# Side-chain changes in an antibody against a Caulobacter VCBS repeat-containing protein

A cysteine flanked by two prolines marked the binding site on the target, a VCBS repeat-containing protein from Caulobacter.

Target sequence: MSLFLALLVSAILPGPISGDFDHDGKTDTARIHRAGDGGYVLEISRGAAPGAPARIDLGRSAPNYMVPAENGGVVATVCGKGLGAKTDPCPRASVQVTRGDLLLGASEASEAVLIWDGQTFRQDWLSD

Starting antibody Fv: VH: QVQLVQSGAEVKKPGSSVKVSCKASGGTFSELRIHWVRQAPGQGLEWMGIIGVGKQKTYYNQRFKGRVTITADESTSTAYMELSSLRSEDTAVYYCARAVTLGISANVLDVWGQGTLVTVSS VL: DIVMTQTPLSLSVTPGQPASISCRSSQSLLLSYGINLLHWYLQKPGQSPQLLIYEASNRFSGVPDRFSGSGSGTDFTLKISRVEAEDVGVYYCMQVLEAPYTFGQGTKLEIK

Here is the predicted structure of the unmutated complex.
């Protein structure tokens, strides 16, 4: 009985990290936590609006890295590569990644970028 | 093979709404992406929006923001486009079209409905 | 929004002669690994549009080989090597890189 309880394994979550994720020159903070329903939530507290953090639902799989983009460039999205779900409308076949944009994902599996559009952080998938 | 059959022509008054249907046959409806495109008399093609049927994800041309609603009903294999607050310049043929992935391109429109003429007149 | 500009807007061709239609985009449609998100459609008189060319240069199934597409980045061309009577209609280029998706103004092809 007690031996089974001793083998519980917790996921190791990346972060928190700081950076300028909305490119306004003020330091922002990103952190991931487990929601009450067993899913994961990314919270980004913008330096410009610390009392109104953005929350992005990550679903039930925990990312294992969260880092600033080292390089910028125009990058094809998963749907722009002809991958991903058949029903994805693919409104953006490519995105402009800016150095310092927040990247998160699972190593050798998936990666997404968070891009501030002036109102929200938009999640775009770059690999799957 | 997928076929798209649209509802018949409509005559509407300014300020009213129209809802055009697009019934799909063949294929698996929940896997479709359906675009809506219109063409005013003697004019070119204008993209209105898209729905991914399975999760009912929509994306609209912002030029129509607030006036266009695109929906899908899986029980009848039918997509709908509703345009509200009609004006005379909304007089056009309205098309639905299926998107497929060809090569790597996600939004190639390979099957089109026959078109629905909507006339807005006072 | 990406603006698509077609030239000419109207073209009158003797049967058996070639035709060439230009499409220019306001920004590059070229993805980082060499694919252009530009498609060509034909709308014959009284009909819905039909797909001719996808990804700038690939003929759709059933399209005669007298149709060819070329170009990259911002400049694209549709060519018909020998125009036939059934080729009459309006030709549209369409970009699908970024919503709102946009069409060129159309090029009307007529037989003289």
């Amino acid at each position: 009985m007690s031996l089974f309880l001793a083998l519980l394994v917790s996921a190791i979550l990346p972060g928190p990290i700081s950076g300028d994720f909305d490119h306004d020159g003020k330091t922002d903070t990103a952190r991931i936590h487990r929601a009450g329903d067993g899913g994961y939530v990314l919270e980004i507290s913008r330096g410009a609006a610390p009392g109104a953090p953005a929350r992005i639902d990550l679903g039930r799989s925990a990312p294992n890295y969260m880092v600033p983009a080292e390089n910028g460039g125009v990058v094809a999205t998963v749907c722009g590569k002809g991958l991903g779900a058949k029903t994805d409308p693919c409104p953006r076949a490519s995105v402009q990644v800016t150095r310092g944009d927040l990247l998160l994902g699972a190593s050798e599996a998936s990666e997404a970028v968070l891009i501030w559009d002036g109102q929200t952080f938009r999640q775009d998938w770059l690999s799957d | 093979q997928v076929q798209l059959v649209q509802s018949g022509a409509e005559v509407k008054k300014p300020g009213s709404s129209v809802k055009v249907s697009c019934k799909a046959s063949g294929g698996t409806f929940s896997e479709l992406r359906i675009h809506w495109v219109r063409q005013a008399p003697g004019q070119g093609l204008e993209w209105m929006g898209i729905i991914g049927v399975g999760k009912q994800k929509t994306y609209y041309n912002q030029r129509f923001k607030g006036r266009v609603t695109i929906t899908a009903d899986e029980s009848t294999s039918t997509a709908y486009m509703e345009l509200s607050s009609l004006r005379s310049e909304d007089t056009a043929v309205y098309y639905c079209a299926r998107a497929v992935t060809l090569g790597i391109s996600a939004n190639v429109l390979d099957v089109w409905g026959q078109g629905t003429l909507v006339t807005v007149s006072s | 929004d990406i603006v698509m500009t077609q030239t000419p807007l109207s073209l009158s061709v003797t049967p058996g002669q070639p035709a060439s239609i230009s499409c220019r985009s306001s920004q590059s449609l070229l993805l980082s690994y060499g694919i252009n998100l530009l498609h060509w459609y034909l709308q014959k008189p009284g009909q819905s549009p039909q797909l001719l060319i996808y990804e700038a240069s690939n003929r759709f199934s059933g399209v005669p080989d007298r149709f060819s597409g070329s170009g990259s980045g911002t400049d694209f061309t549709l060519k018909i090597s020998r125009v036939e009577a059934e080729d009459v209609g309006v030709y549209y280029c369409m970009q699908v890189l970024e919503a709102p998706y946009t069409f060129g103004q159309g090029t009307k092809l007529e037989i003289k």

All structures and binding changes were computed rather than measured. HC and LC mark the antibody's heavy and light chain residues, numbered sequentially along each chain; unmarked residues belong to the target. Each variant was built on the template, the best design up to that point.

## Histidine in place of HC Gly52 and HC Ile104

When both histidines were modeled, the complex was destabilized. HC Gly52 had grazed Thr87 and Pro89, and HC Ile104 had grazed Gly80 through Gly82. The variant could not be placed reliably, and neither mutation could be blamed individually.

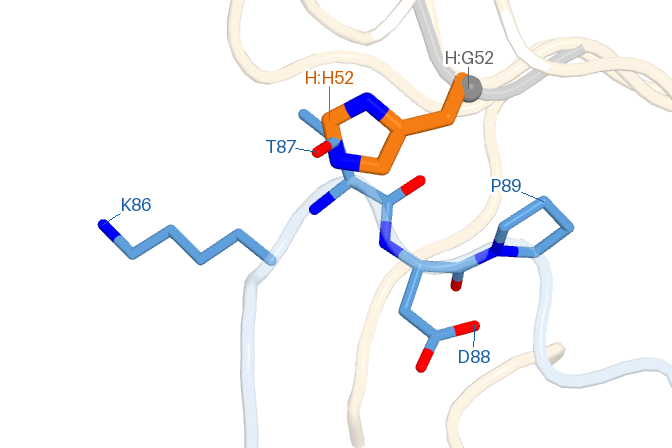
Histidine (orange) in place of HC Gly52 (gray), overlaid on the template's pose beside target Lys86 through Pro89 (blue). The close-ups each come from a single predicted structure, whose polar contacts are dashed; the description keeps to bonds found in a majority of the models.

## Methionine in place of HC Gly52

Versus the template, the methionine variant was predicted to bind worse. It had no dependable pose, suggesting that a long side chain fitted poorly beside Thr87 and Pro89.

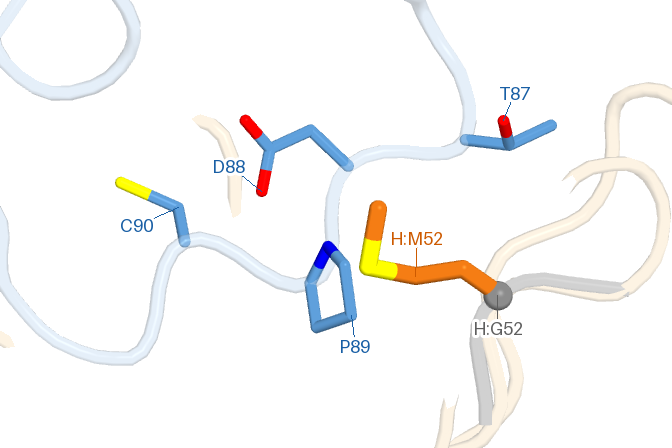
Methionine in place of HC Gly52, overlaid on the template's pose beside Thr87 through Cys90.

## Tyrosine in place of HC Gly52, leucine in place of LC Ala99

This pair seemed to hurt predicted binding. LC Ala99 had rested against Pro91 and shared a backbone hydrogen bond with it. Either enlargement might have crowded the target loop, but the new geometry was uncertain.

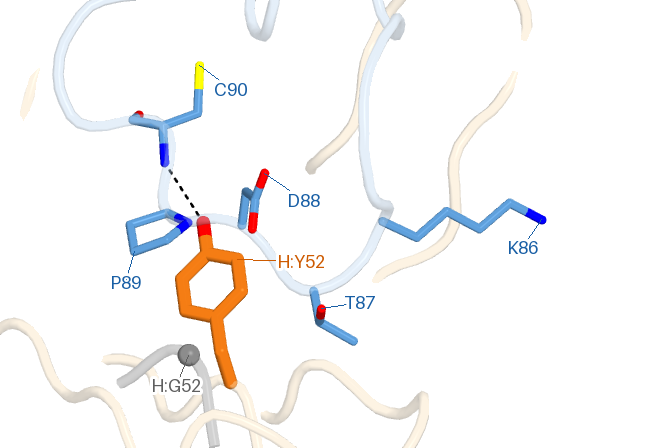
Tyrosine in place of HC Gly52, with Lys86 through Cys90.

## Tryptophan in place of HC Lys57, valine in place of LC Ala99

With these mutations, computed target engagement was reduced. HC Lys57 had lain against Pro89, and LC Ala99 against Pro91. No trustworthy pose emerged, and the two effects could not be separated.

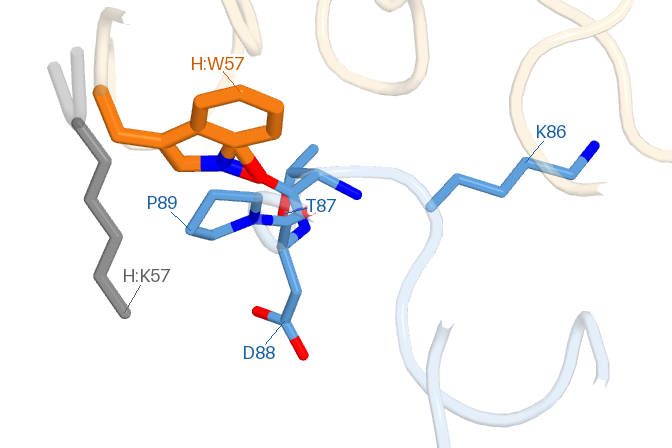
Tryptophan in place of HC Lys57, with Lys86 through Pro89.

## Phenylalanine in place of LC Leu97

Phenylalanine made predicted binding weaker. LC Leu97 had hydrogen-bonded to Ala93, backbone to backbone. Phenylalanine offers the same backbone groups, so ring shape was a plausible cause, though no reliable structure confirmed it.

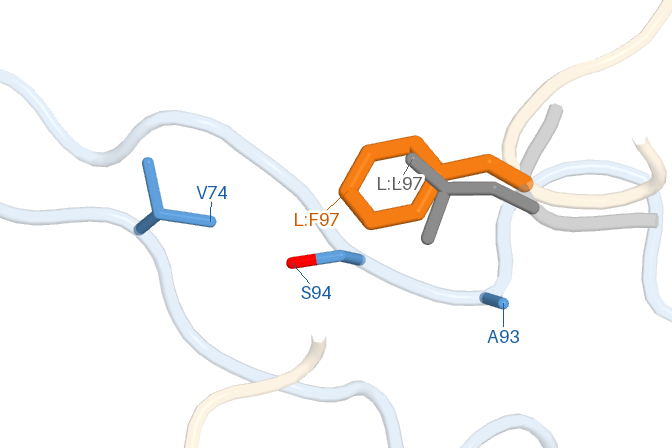
Phenylalanine in place of LC Leu97, with Val74, Ala93 and Ser94.

## Tryptophan in place of LC Ala99

When this tryptophan was modeled, the complex was destabilized. Its placement was unresolved; the large indole may have prevented the close backbone approach to Pro91 that alanine allowed.

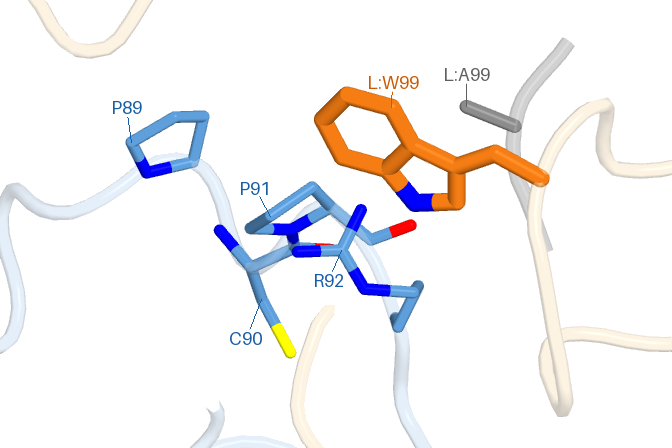
Tryptophan in place of LC Ala99, with Pro89 through Arg92.

## Tyrosine in place of HC Ala106

Versus the template, this variant was predicted to bind better. Alanine, in the third HC binding loop, had contacted only Cys90. Tyrosine also reached Cys79, Gly82, Gly84 and Asp88, and hydrogen-bonded to the backbone of Gly84 and Ala85. Glycines leave the backbone accessible, which probably suited a flat ring with a polar tip. This variant became the template.

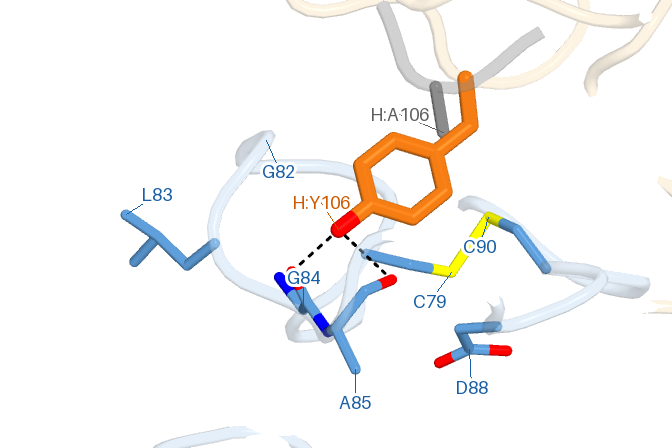
Tyrosine in place of HC Ala106, with Cys79, Gly82 through Ala85, Asp88 and Cys90.

## Histidine in place of HC Tyr59, glutamate in place of HC Ile104

Together these seemed to hurt modeled binding. Histidine kept the contact with Pro91 but lost tyrosine's hydrogen bond to Arg92. Isoleucine had leaned on Lys81, whereas glutamate only skimmed Cys79 through Gly82, forming no salt bridge. Either loss could have mattered.

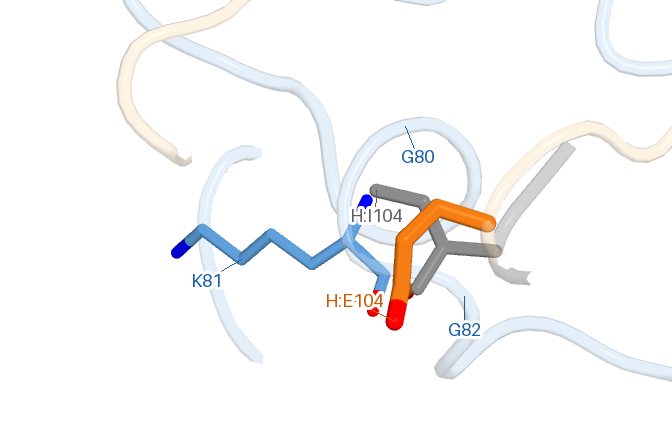
Glutamate in place of HC Ile104, with Gly80, Lys81 and Gly82.

## Asparagine in place of LC Tyr33

Asparagine made essentially no difference to predicted binding, and the template stayed. The ring had rested on Lys81, while the shorter amide found no lasting partner, so that packing appeared dispensable here.

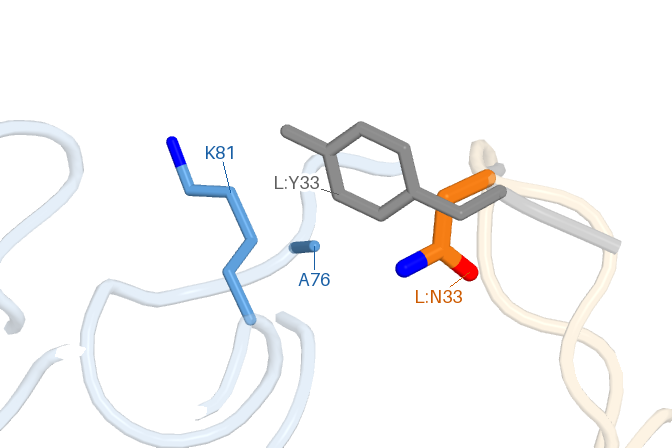
Asparagine in place of LC Tyr33, with Ala76 and Lys81.

## Phenylalanine in place of LC Leu37

When this phenylalanine was modeled, the complex was stabilized. Leucine had scarcely reached Ala93; the ring settled against both Gly80 and Ala93, probably filling space beside these small residues.

Elsewhere, HC Arg33 and HC Tyr59 gained contact with Pro89, HC Glu31 traded its Lys86 salt bridge for contact with Thr87, and HC Ile104 lost its packing against Lys81. The mutation was carried forward.

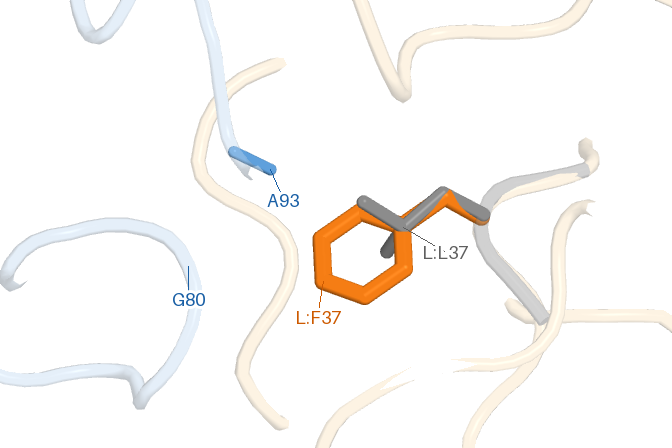
Phenylalanine in place of LC Leu37, with Gly80 and Ala93.

## Tryptophan in place of HC Ile50

Versus the template, this variant was predicted to bind far worse. Isoleucine had made a nonpolar contact with Pro89. Tryptophan yielded no credible pose, perhaps because it was too bulky there.

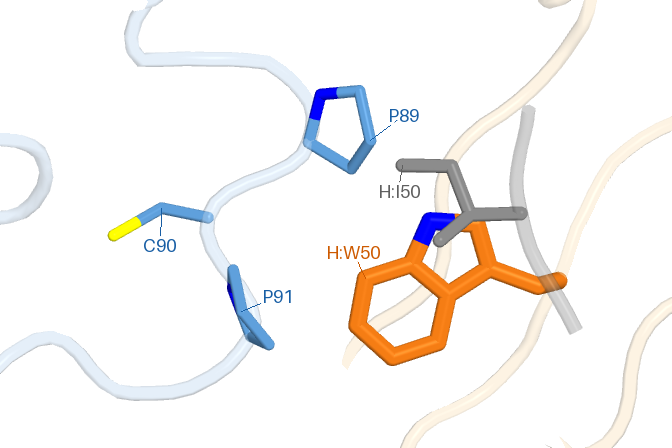
Tryptophan in place of HC Ile50, with Pro89, Cys90 and Pro91.

## Aspartate in place of LC Glu98

Aspartate seemed neutral for predicted binding and was not kept. The shorter acid lost glutamate's hydrogen bond to Ser94 and merely brushed Pro91 and Arg92. HC Ile104 regained Lys81, while HC Arg33 and HC Asn107 lost contacts with Pro89. The Ser94 bond thus appeared inessential.

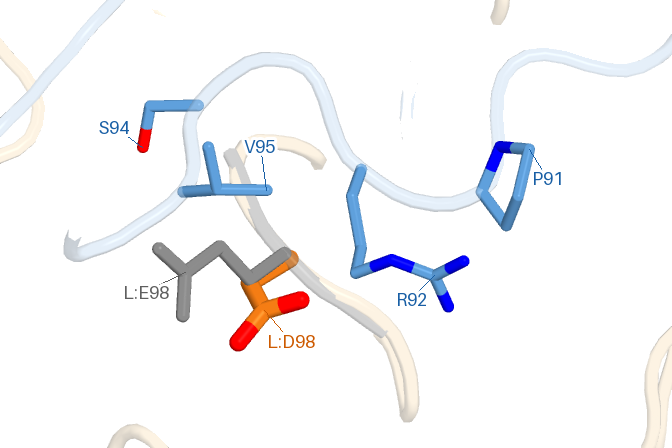
Aspartate in place of LC Glu98, with Pro91, Arg92 and Ser94.

## Isoleucine in place of HC Gly52

With isoleucine, computed engagement was greatly reduced. No reliable arrangement emerged. As with the other replacements for this glycine, crowding near Thr87 and Pro89 was a likely explanation.

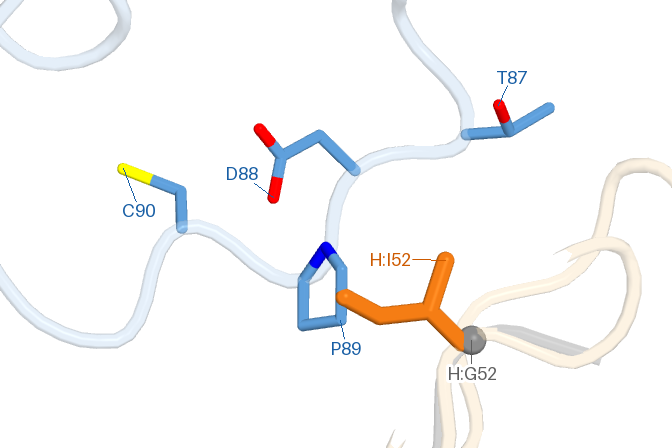
Isoleucine in place of HC Gly52, overlaid on the template's pose beside Thr87 through Cys90.

## Alanine in place of HC Ile50, glycine in place of LC Leu97

These truncations made predicted binding far weaker. Alanine may have withdrawn support from Pro89, and glycine may have loosened the backbone that bonded to Ala93. The pose was uncertain, as was each mutation's share.

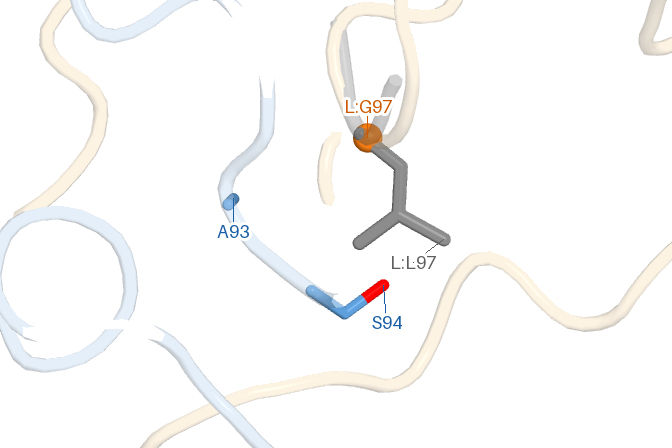
Glycine in place of LC Leu97, overlaid on the template's pose beside Ala93 and Ser94.

## Tyrosine in place of LC Glu98, phenylalanine in place of LC Tyr101

When this pair was modeled, the complex was stabilized. LC Tyr98 lay against Arg92 instead of bonding to Ser94. LC Phe101, lacking the hydroxyl, lost a hydrogen bond to the Cys90 backbone and met Pro91. HC Ile104 and LC Ser32 also gained packing against Lys81.

Aromatic rings pair well with arginine and proline, which may have outweighed the lost bonds. Neither mutation was tested alone, and both entered the template.

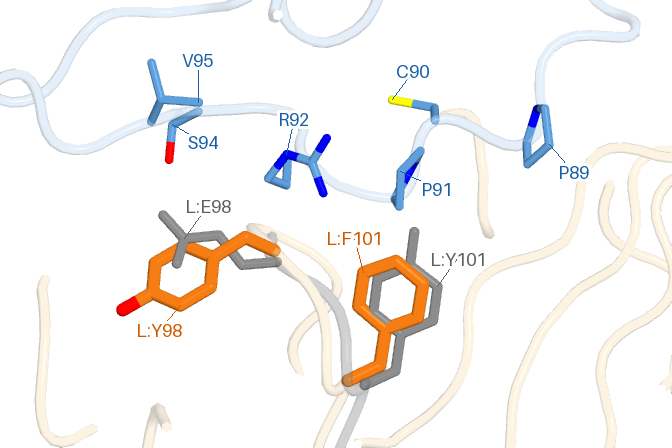
Tyrosine in place of LC Glu98 and phenylalanine in place of LC Tyr101, with Pro89 through Arg92 and Ser94.

## Tyrosine in place of LC Leu31, lysine in place of LC Tyr33

Versus the template, this variant was predicted to bind far worse. LC Tyr31 kept Ala76 and reached Lys81 but gave up Ala93 and Ser94. LC Lys33 lost the old tyrosine's packing and backbone hydrogen bond with Lys81, possibly through charge repulsion. LC Ser32 also released Gly80 and Lys81, and LC Leu97 released Ser94. Neither mutation could be singled out.

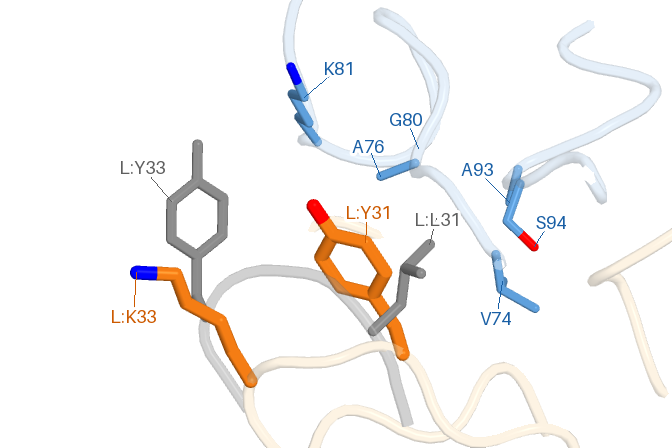
Tyrosine in place of LC Leu31 and lysine in place of LC Tyr33, with Ala76, Gly80, Lys81, Ala93 and Ser94.

## The resulting design

The best design carried HC Tyr106, LC Phe37, LC Tyr98 and LC Phe101. It was predicted to bind far better than the start, with moderate confidence in its interface.

Final sequence: VH: QVQLVQSGAEVKKPGSSVKVSCKASGGTFSELRIHWVRQAPGQGLEWMGIIGVGKQKTYYNQRFKGRVTITADESTSTAYMELSSLRSEDTAVYYCARAVTLGISYNVLDVWGQGTLVTVSS VL: DIVMTQTPLSLSVTPGQPASISCRSSQSLLLSYGINFLHWYLQKPGQSPQLLIYEASNRFSGVPDRFSGSGSGTDFTLKISRVEAEDVGVYYCMQVLYAPFTFGQGTKLEIK

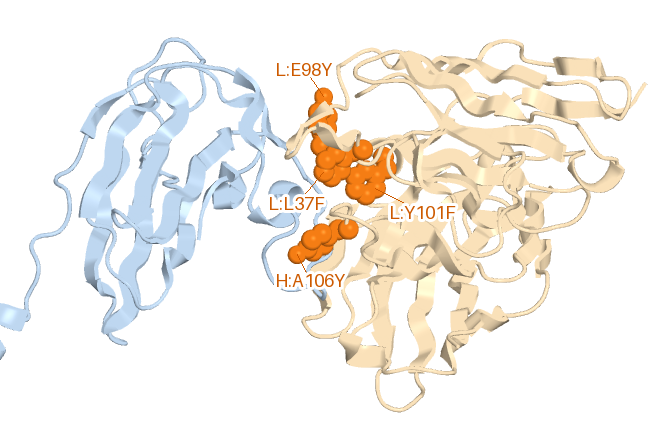
The final complex, with the target pale blue, the antibody pale orange and the mutated side chains as orange spheres.

## What this target wanted from a binder

The predictions favored aromatic rings at particular places: tyrosine at HC 106 against the glycine-rich stretch and both cysteines, phenylalanine at LC 37 against Gly80 and Ala93, and, as a pair, LC Tyr98 and LC Phe101 against Arg92 and Pro91. Around them, HC Arg33, HC Asn107, LC Leu97 and LC Ala99 hydrogen-bonded to the target's backbone, while the medium-sized, nonpolar HC Ile50 supported Pro89.

They also favored keeping glycine at HC 52, alanine at LC 99 and leucine at LC 97. Added bulk at these positions or at HC 50 was disfavored, as were trimming HC Ile50 and LC Leu97 together, pairing HC His59 with HC Glu104, and pairing LC Tyr31 with LC Lys33. Larger side chains appeared to help only where the target left room for them.